Biochemist: The target is a bacterial DUF45 domain-containing protein.

Target sequence: MGITKEIFSPYFNAIEKKIIYSALEEAADHIRNFYCFSPREWFNYCYHLSTAEERPPLSPINKKAFAEVQKYLPNLEKKSAYPLERYQIFLFDPNILQALRTQSDLEFYPFMLYILTHELLHVARFCQNLHPFECDNESLQKEETKINLLTQQVLKIKKSNTLNRLISLYNWTNPCPRPSLFYPAE

Starting minibinder: MATYVVRYRDKDGNVVTALVKDIPRYDSDDDDDRNIYVIEQLTERLPDGSILIDAIKYDDRYSF

Predicted complex (target, then binder):
């Protein structure tokens, strides 16, 4: 009885995952070009993408967000020459899929491209020491505003009516400390 | 103070996930020193005989 209702909780299927990884590669490529990373594969070591099914147990679930970035610390031996920190991008499949079902003019690939570019820009700036992960709320608010503008600039968004409408709506209506363009409206 | 979702291997070899709270902030300009401090603090809070595998610092402020 209860098992049937829980099975209907939506996760990305295999086709959707292929589309997401294509969008991830496009987003990363835009960011590598924007920052002129050299060698280009350097940025690939800075992040890892996880869907809802791949989240660690006990991880908090945000019922309002589409994605989040968290700092990952492996227990490497201290004699390593490489940085100890990396970044995990966690997708919230149910929230993304719900937005796609309820917003008839929202397209999956452009939506994922925007989400992933936004989160990868956070990672890129952390990894370049342009903004620390550990910061006060005022610094965070300024950074989030900058990330929203950079996302639009990096993607050169002028023709995606769905994303432009969402960007305009959330930029205009959410001036508070959490100015994310993609927090779902009620 | 900070909260981490950690994975560790207990003395019996099992991989366990746990939430570890109240990790003190380490004031350093060097990110590597700060990260090493956190790993040491997390390790001290594990059950005897456990080995820390990795940790994720939880911060819901980077949600989108």
């Amino acid at each position: 009885m209860g098992i049937t209702k829980e099975i209907f909780s939506p996760y990305f299927n295999a086709i959707e995952k292929k589309i997401i990884y294509s969008a991830l590669e496009e987003a990363a490529d835009h960011i590598r070009n924007f920052y002129c990373f050299s060698p280009r594969e350097w940025f690939n070591y800075c992040y890892h993408l996880s869907t809802a099914e791949e989240r660690p147990p006990l991880s908090p679930i945000n019922k309002k967000a589409f994605a989040e970035v968290q700092k990952y610390l492996p227990n490497l031996e201290k004699k390593s020459a490489y940085p100890l920190e990396r970044y995990q991008i966690f997708l919230f499949d149910p929230n993304i899929l719900q937005a796609l079902r309820t917003q008839s003019d929202l397209e999956f690939y452009p939506f994922m491209l925007y989400i992933l570019t936004h989160e990868l820009l956070h990672v890129a700036r952390f990894c370049q020491n342009l903004h620390p992960f550990e910061c006060d709320n005022e610094s965070l608010q300024k950074e989030e505003t900058k990330i929203n503008l950079l996302t639009q600039q990096v993607l050169k968004i002028k023709k995606s009516n769905t994303l432009n409408r969402l960007i305009s709506l959330y930029n205009w209506t959410n001036p508070c400390p959490r100015p994310s363009l993609f927090y779902p409206a009620e | 103070m900070a909260t981490y979702v950690v994975r560790y291997r207990d003395k019996d070899g099992n991989v366990v996930t746990a939430l570890v709270k109240d990790i003190p902030r380490y004031d350093s300009d060097d990110d590597d020193d700060r990260n090493i401090y956190v790993i040491e603090q997390l390790t001290e809070r594990l059950p005897d005989g456990s080995i820390l595998i990795d940790a994720i610092k939880y911060d819901d402020r980077y949600s989108f």

Structural biologist: Every structure and binding outcome here is a computed prediction, not a measurement.

Biochemist: Does R61P make this a better or a worse binder?

Structural biologist: A far worse one, by prediction. Binder Arg61, in a loop, hydrogen-bonds to the target's Asn137 and Cys135 backbone and rests against its Leu140. With proline, the binder cannot be placed reliably. Proline lacks those hydrogen-bond donors and may also distort the loop.

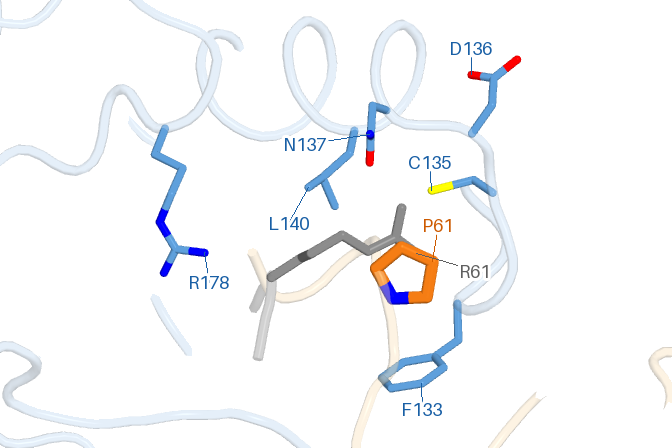
R61P overlaid on the earlier pose, with the old side chain gray, the new orange, and target residues including Cys135, Asn137 and Leu140 blue. In every panel, a dashed line is a polar contact in that particular model; a bond that most other predictions lack is treated as absent in the text.

Biochemist: Does binding get worse or better with L52T?

Structural biologist: Much worse, the prediction says. Binder Leu52, on strand 3, lies against target Asn75 and hydrogen-bonds to it through its own backbone. Threonine yields no trustworthy complex, perhaps because it is too short and polar to replace leucine's packing.

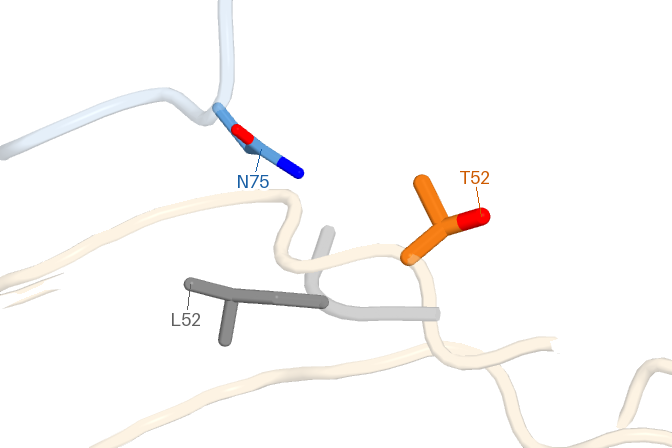
L52T overlaid on the earlier pose, beside target Asn75.

Biochemist: Are A55E, R61H and Y62E together likely to hurt the interaction?

Structural biologist: Yes, they are predicted to hurt badly, leaving no dependable binding position. In the baseline, binder Ala55 and Tyr62 pair backbones with target Leu73 and Val69, and the tyrosine ring sits among target His122, Phe126, Phe133 and Leu140. Glutamate probably suits that largely nonpolar pocket poorly, though the other edits may contribute.

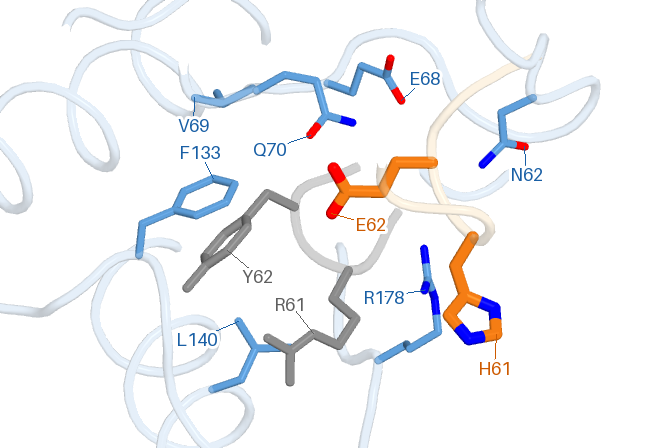
Y62E and R61H overlaid on the earlier pose, near target Val69, Phe133 and Leu140.

Biochemist: Do V38A and Y58L give a better or a worse binder?

Structural biologist: A far better one, as modelled, and it becomes the baseline. On the binder's helix, Ala38 only grazes target Leu73, where valine pressed against it. Binder Leu58 keeps tyrosine's contact with target Pro60. Binder Tyr4 now reaches target Leu73, and binder Ile56 reaches target Pro56. The smaller side chains may let the surfaces settle together, but neither edit is tested alone.

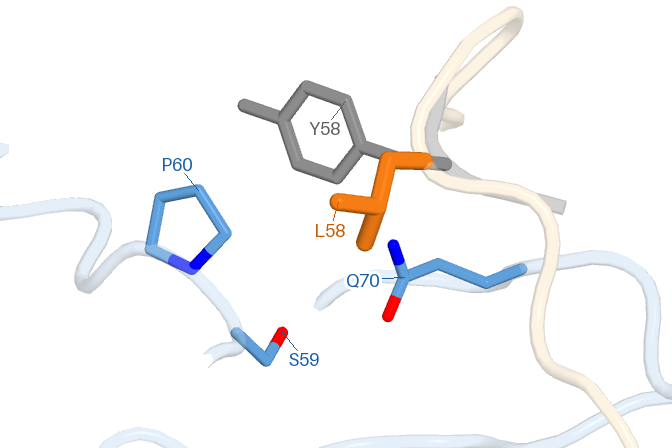
Y58L with target Ser59, Pro60 and Gln70.

Biochemist: Which way does binding go with I39S?

Structural biologist: It is predicted to weaken. Ile39, on the binder's helix, brushes target Leu73, Pro74 and Asn75, whereas serine makes no lasting contact. Even that light nonpolar cover may be useful.

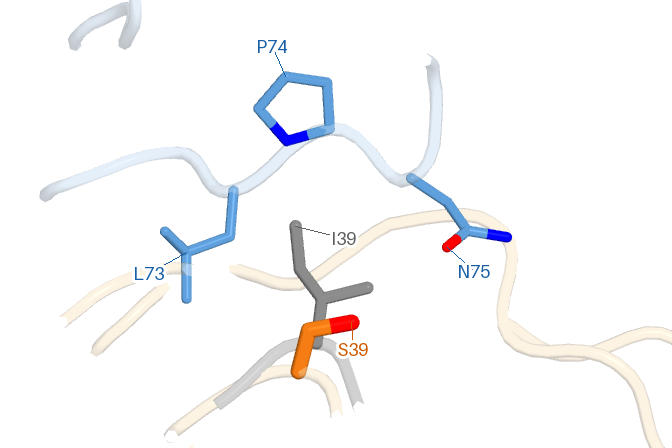
I39S with target Leu73, Pro74 and Asn75.

Biochemist: Would combining I39S, I53L and F64Y hurt?

Structural biologist: Yes, severely in the prediction, with no convincing complex. In the baseline, binder Ile53 pairs backbones with target Asn75, and binder Phe64 nestles among target Phe66, Tyr114, Ile115 and His118. An added hydroxyl may fit poorly there, but I39S is already unfavorable alone.

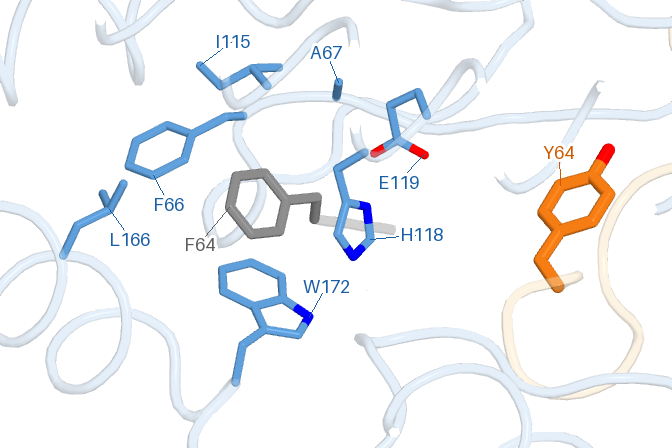
F64Y overlaid on the earlier pose, near target Phe66, Ile115 and His118.

Biochemist: Is the binder better or worse with V5E, I36R and D60Q?

Structural biologist: Better, by prediction, so all three carry forward. Binder Asp60 sits near target Glu134, another negative charge. Glutamine removes that likely repulsion and hydrogen-bonds to the target's Cys135 backbone. Binder Glu5 trades valine's contact with target Ser59 for packing against target Leu58 and a hydrogen bond to its backbone. Binder position 36 has no stable contact either way. The new hydrogen bonds plausibly help, though the credit cannot be divided.

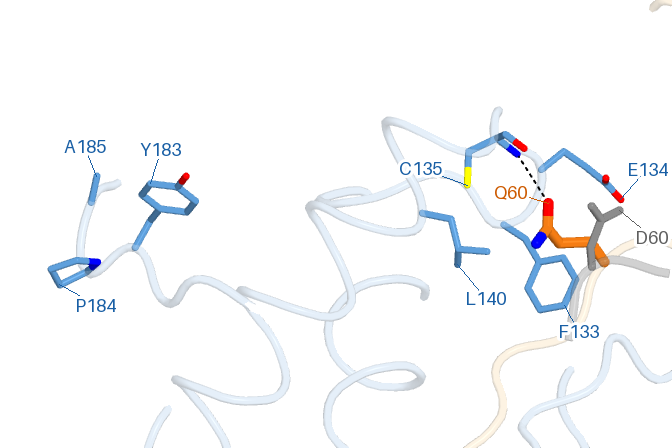
D60Q with target Phe133, Glu134 and Cys135.

Biochemist: Does K57F weaken or strengthen binding?

Structural biologist: It strengthens predicted binding and joins the baseline. Binder position 57, on strand 3, keeps its backbone pairing and packing with target Lys71. It gives up a salt bridge to target Glu134, while the new ring lies against that residue and target Phe133. That packing seems worth more than the charge pair.

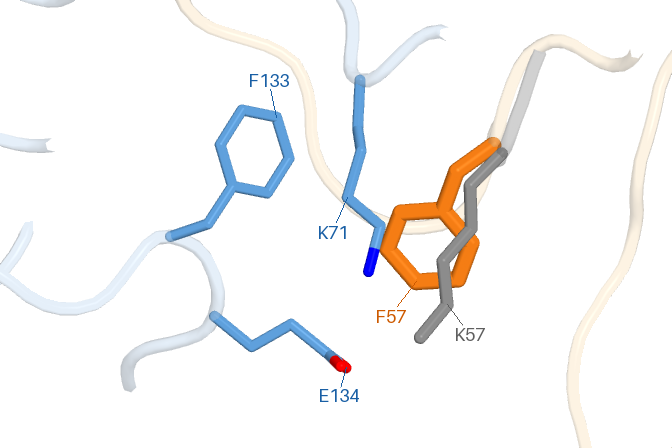
K57F with target Lys71, Phe133 and Glu134.

Biochemist: Are T17S and A55V likely to do harm?

Structural biologist: Yes, the predicted loss is large. Binder Ser17 only skims target Leu58, which threonine packed against, and binder Val55 retains the backbone bond to target Leu73. The binder's helix also loses contact with target Leu84. The local changes alone hardly explain so large a drop.

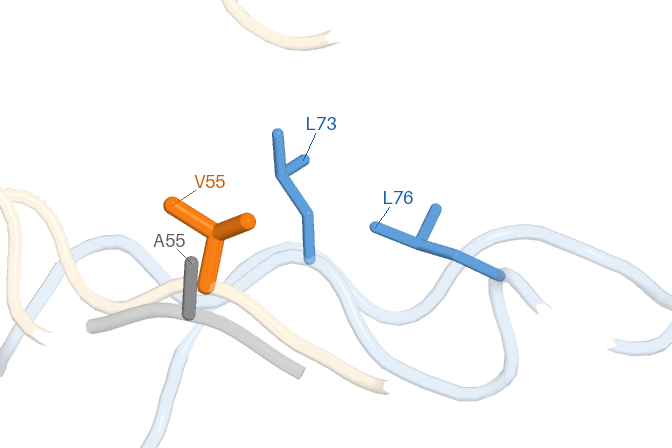
A55V with target Leu73 and Leu76.

Biochemist: Do Y4W, L58Y and F64Y make a better or a worse binder?

Structural biologist: A worse one, as computed. Binder Trp4 meets target Leu73 more fully than tyrosine, but binder Tyr58 loses leucine's faint contact with target Ser59. Binder Tyr64 stays in its pocket without phenylalanine's contact to target Tyr170. Both variants containing F64Y do worse, although neither isolates it.

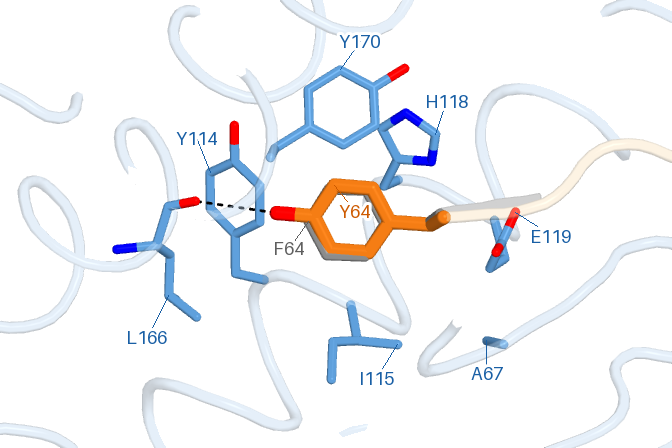
F64Y with target Tyr114, Ile115, His118 and Tyr170.

Biochemist: How does binding change with E5L, A38F and Q60Y?

Structural biologist: It is expected to get much worse. Binder Leu5 still touches target Leu58 but cannot make glutamate's hydrogen bond. Binder Phe38, despite its bulk, only grazes target Leu73, as alanine does. Binder Tyr60 keeps the bond to target Cys135, so the trouble may lie with the other edits.

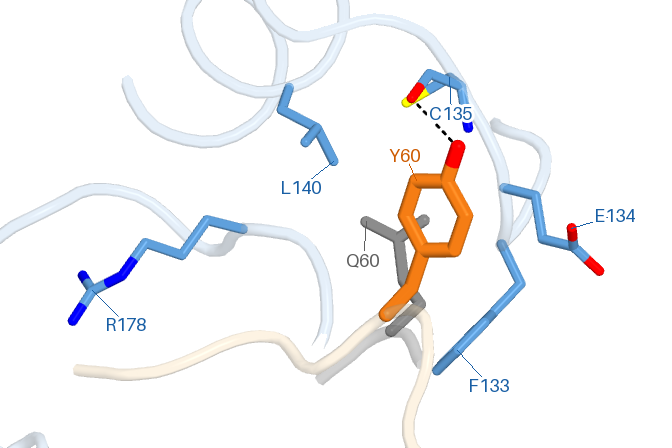
Q60Y with target Phe133, Glu134 and Cys135.

Biochemist: Would I53D with Q60L hurt the interaction?

Structural biologist: Yes, according to the prediction. Binder Leu60 still lies against target Phe133 and Glu134 but loses the hydrogen bond to target Cys135. Binder Asp53 keeps its backbone pairing with target Asn75, though aspartate generally favors strands less than isoleucine. Either could matter.

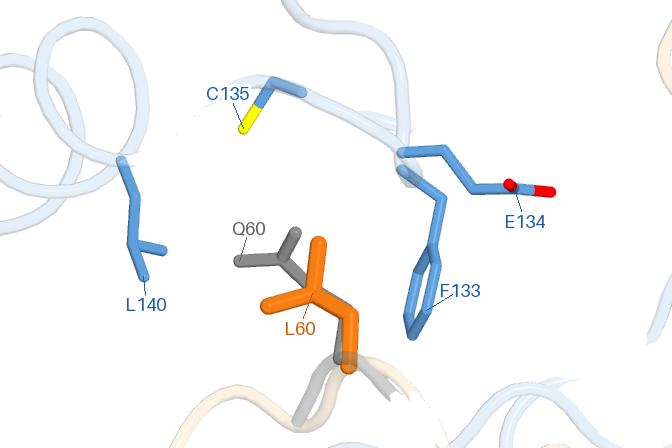
Q60L with target Phe133, Glu134 and Cys135.

Biochemist: Is a variant with L19V, F57M and S63D better or worse?

Structural biologist: Worse, as modelled. Binder Val19 loses leucine's contact with target Leu58, and binder Met57 loses the ring's contact with target Phe133. Binder Ser63 hydrogen-bonds to target Glu68, whereas aspartate bonds to target Asn62 and puts a negative charge beside that glutamate. Lost packing and repulsion could both contribute.

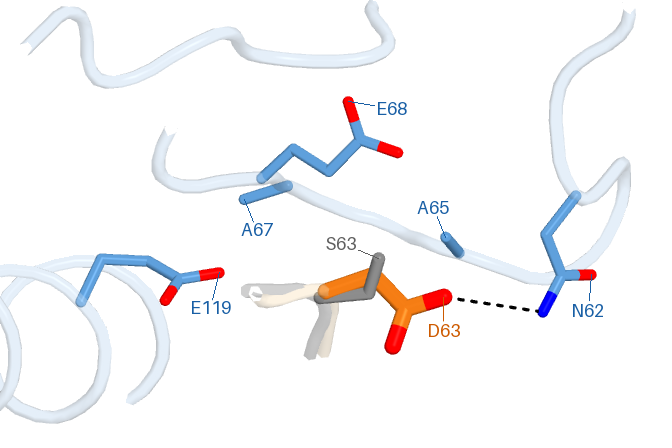
S63D with target Asn62, Ala65 and Glu68.

Biochemist: Does binding improve or decline with N35D and D59N?

Structural biologist: Predicted binding declines. On the binder's helix, Asp35 gains a salt bridge to target Arg86 but gives up asparagine's hydrogen bond to target Glu85 and its packing against target Leu84. Binder position 59 has no persistent contact in either form. The salt bridge apparently fails to compensate.

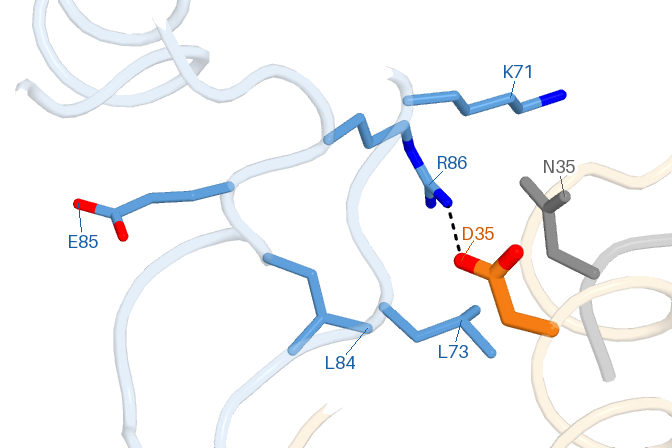
N35D with target Leu84, Glu85 and Arg86.

Biochemist: Are R36I, L58Y and Q60D likely to hurt?

Structural biologist: Yes, the computed interaction is weaker. Binder Ile36 packs more closely against target Leu84 than arginine, and binder position 58 still just brushes target Ser59. Binder Asp60 loses the bond to target Cys135 and restores the negative charge near target Glu134, a plausible cause.

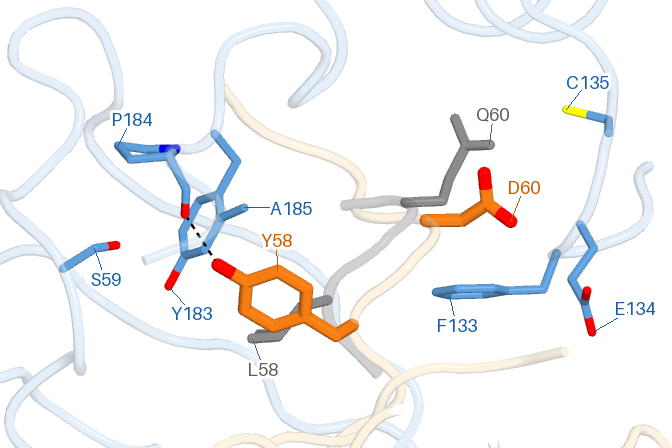
Q60D and L58Y with target Ser59, Phe133, Glu134 and Cys135.

Biochemist: Do R7W, F57D and Q60I give a better or a worse binder?

Structural biologist: A far worse one, by prediction. Binder Trp7 removes a positive charge beside target Arg55 and keeps the contact. However, binder Asp57 replaces aromatic packing with a like charge near target Glu134, and binder Ile60 loses the bond to target Cys135. Those costs probably outweigh any relief.

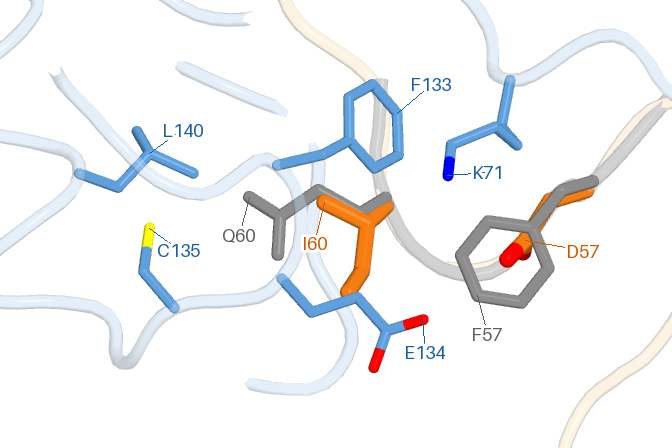
Q60I and F57D with target Lys71, Phe133, Glu134 and Cys135.

Biochemist: Does binding get worse or better with I51M, D54K and Y62R?

Structural biologist: Much worse, the prediction says. Binder Met51 gains contact with target Glu77. Binder Lys54 bonds to target Gln88 but forfeits aspartate's salt bridge to target Arg55 and hydrogen bond to target Tyr72. Binder Arg62 keeps tyrosine's hydrogen bonds, yet loses packing against target His122 and His131. The charge reversal and the charge in that pocket are both suspects.

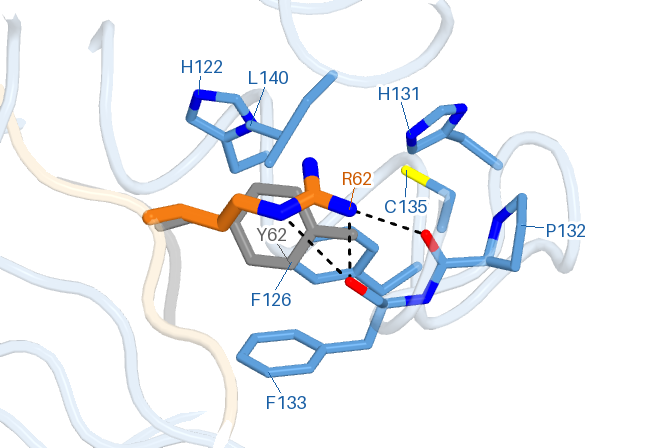
Y62R with target His122, Phe126, His131 and Phe133.

Biochemist: Which design comes out best overall?

Structural biologist: The one carrying V5E, I36R, V38A, K57F, Y58L and D60Q. It is predicted to bind far better than the start, with a confidently modelled interface.

Its sequence: MATYEVRYRDKDGNVVTALVKDIPRYDSDDDDDRNRYAIEQLTERLPDGSILIDAIFLDQRYSF

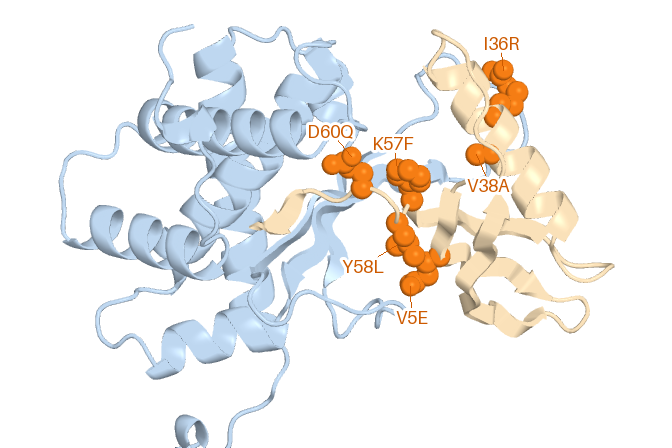
The final complex, with the target pale blue, the binder pale orange and side chains that differ from the start as orange spheres.

Biochemist: What does this target want from a binder?

Structural biologist: The predictions favor backbone pairing along the target's strand from Phe66 through to Asn75, supplied by binder positions 53, 55, 57, 62 and 64. Aromatic side chains appear to anchor it: binder Tyr62 and Phe64 fill pockets, and binder Phe57, the only improvement isolated as a single edit, covers target Phe133 and Glu134.

Around that core, mostly on evidence from combined edits, they favor neutral, hydrogen-bonding glutamine at binder position 60 and polar contacts from binder Glu5, Asn35, Asp54 and Ser63. They also favor the binder's small Ala38 and nonpolar Ile39, Leu52 and Leu58. They argue against negative charges near target Glu134 or Glu68 and, on the binder, against a charged residue at 62, tyrosine at 64, proline at 61 and small polar replacements at 39 or 52.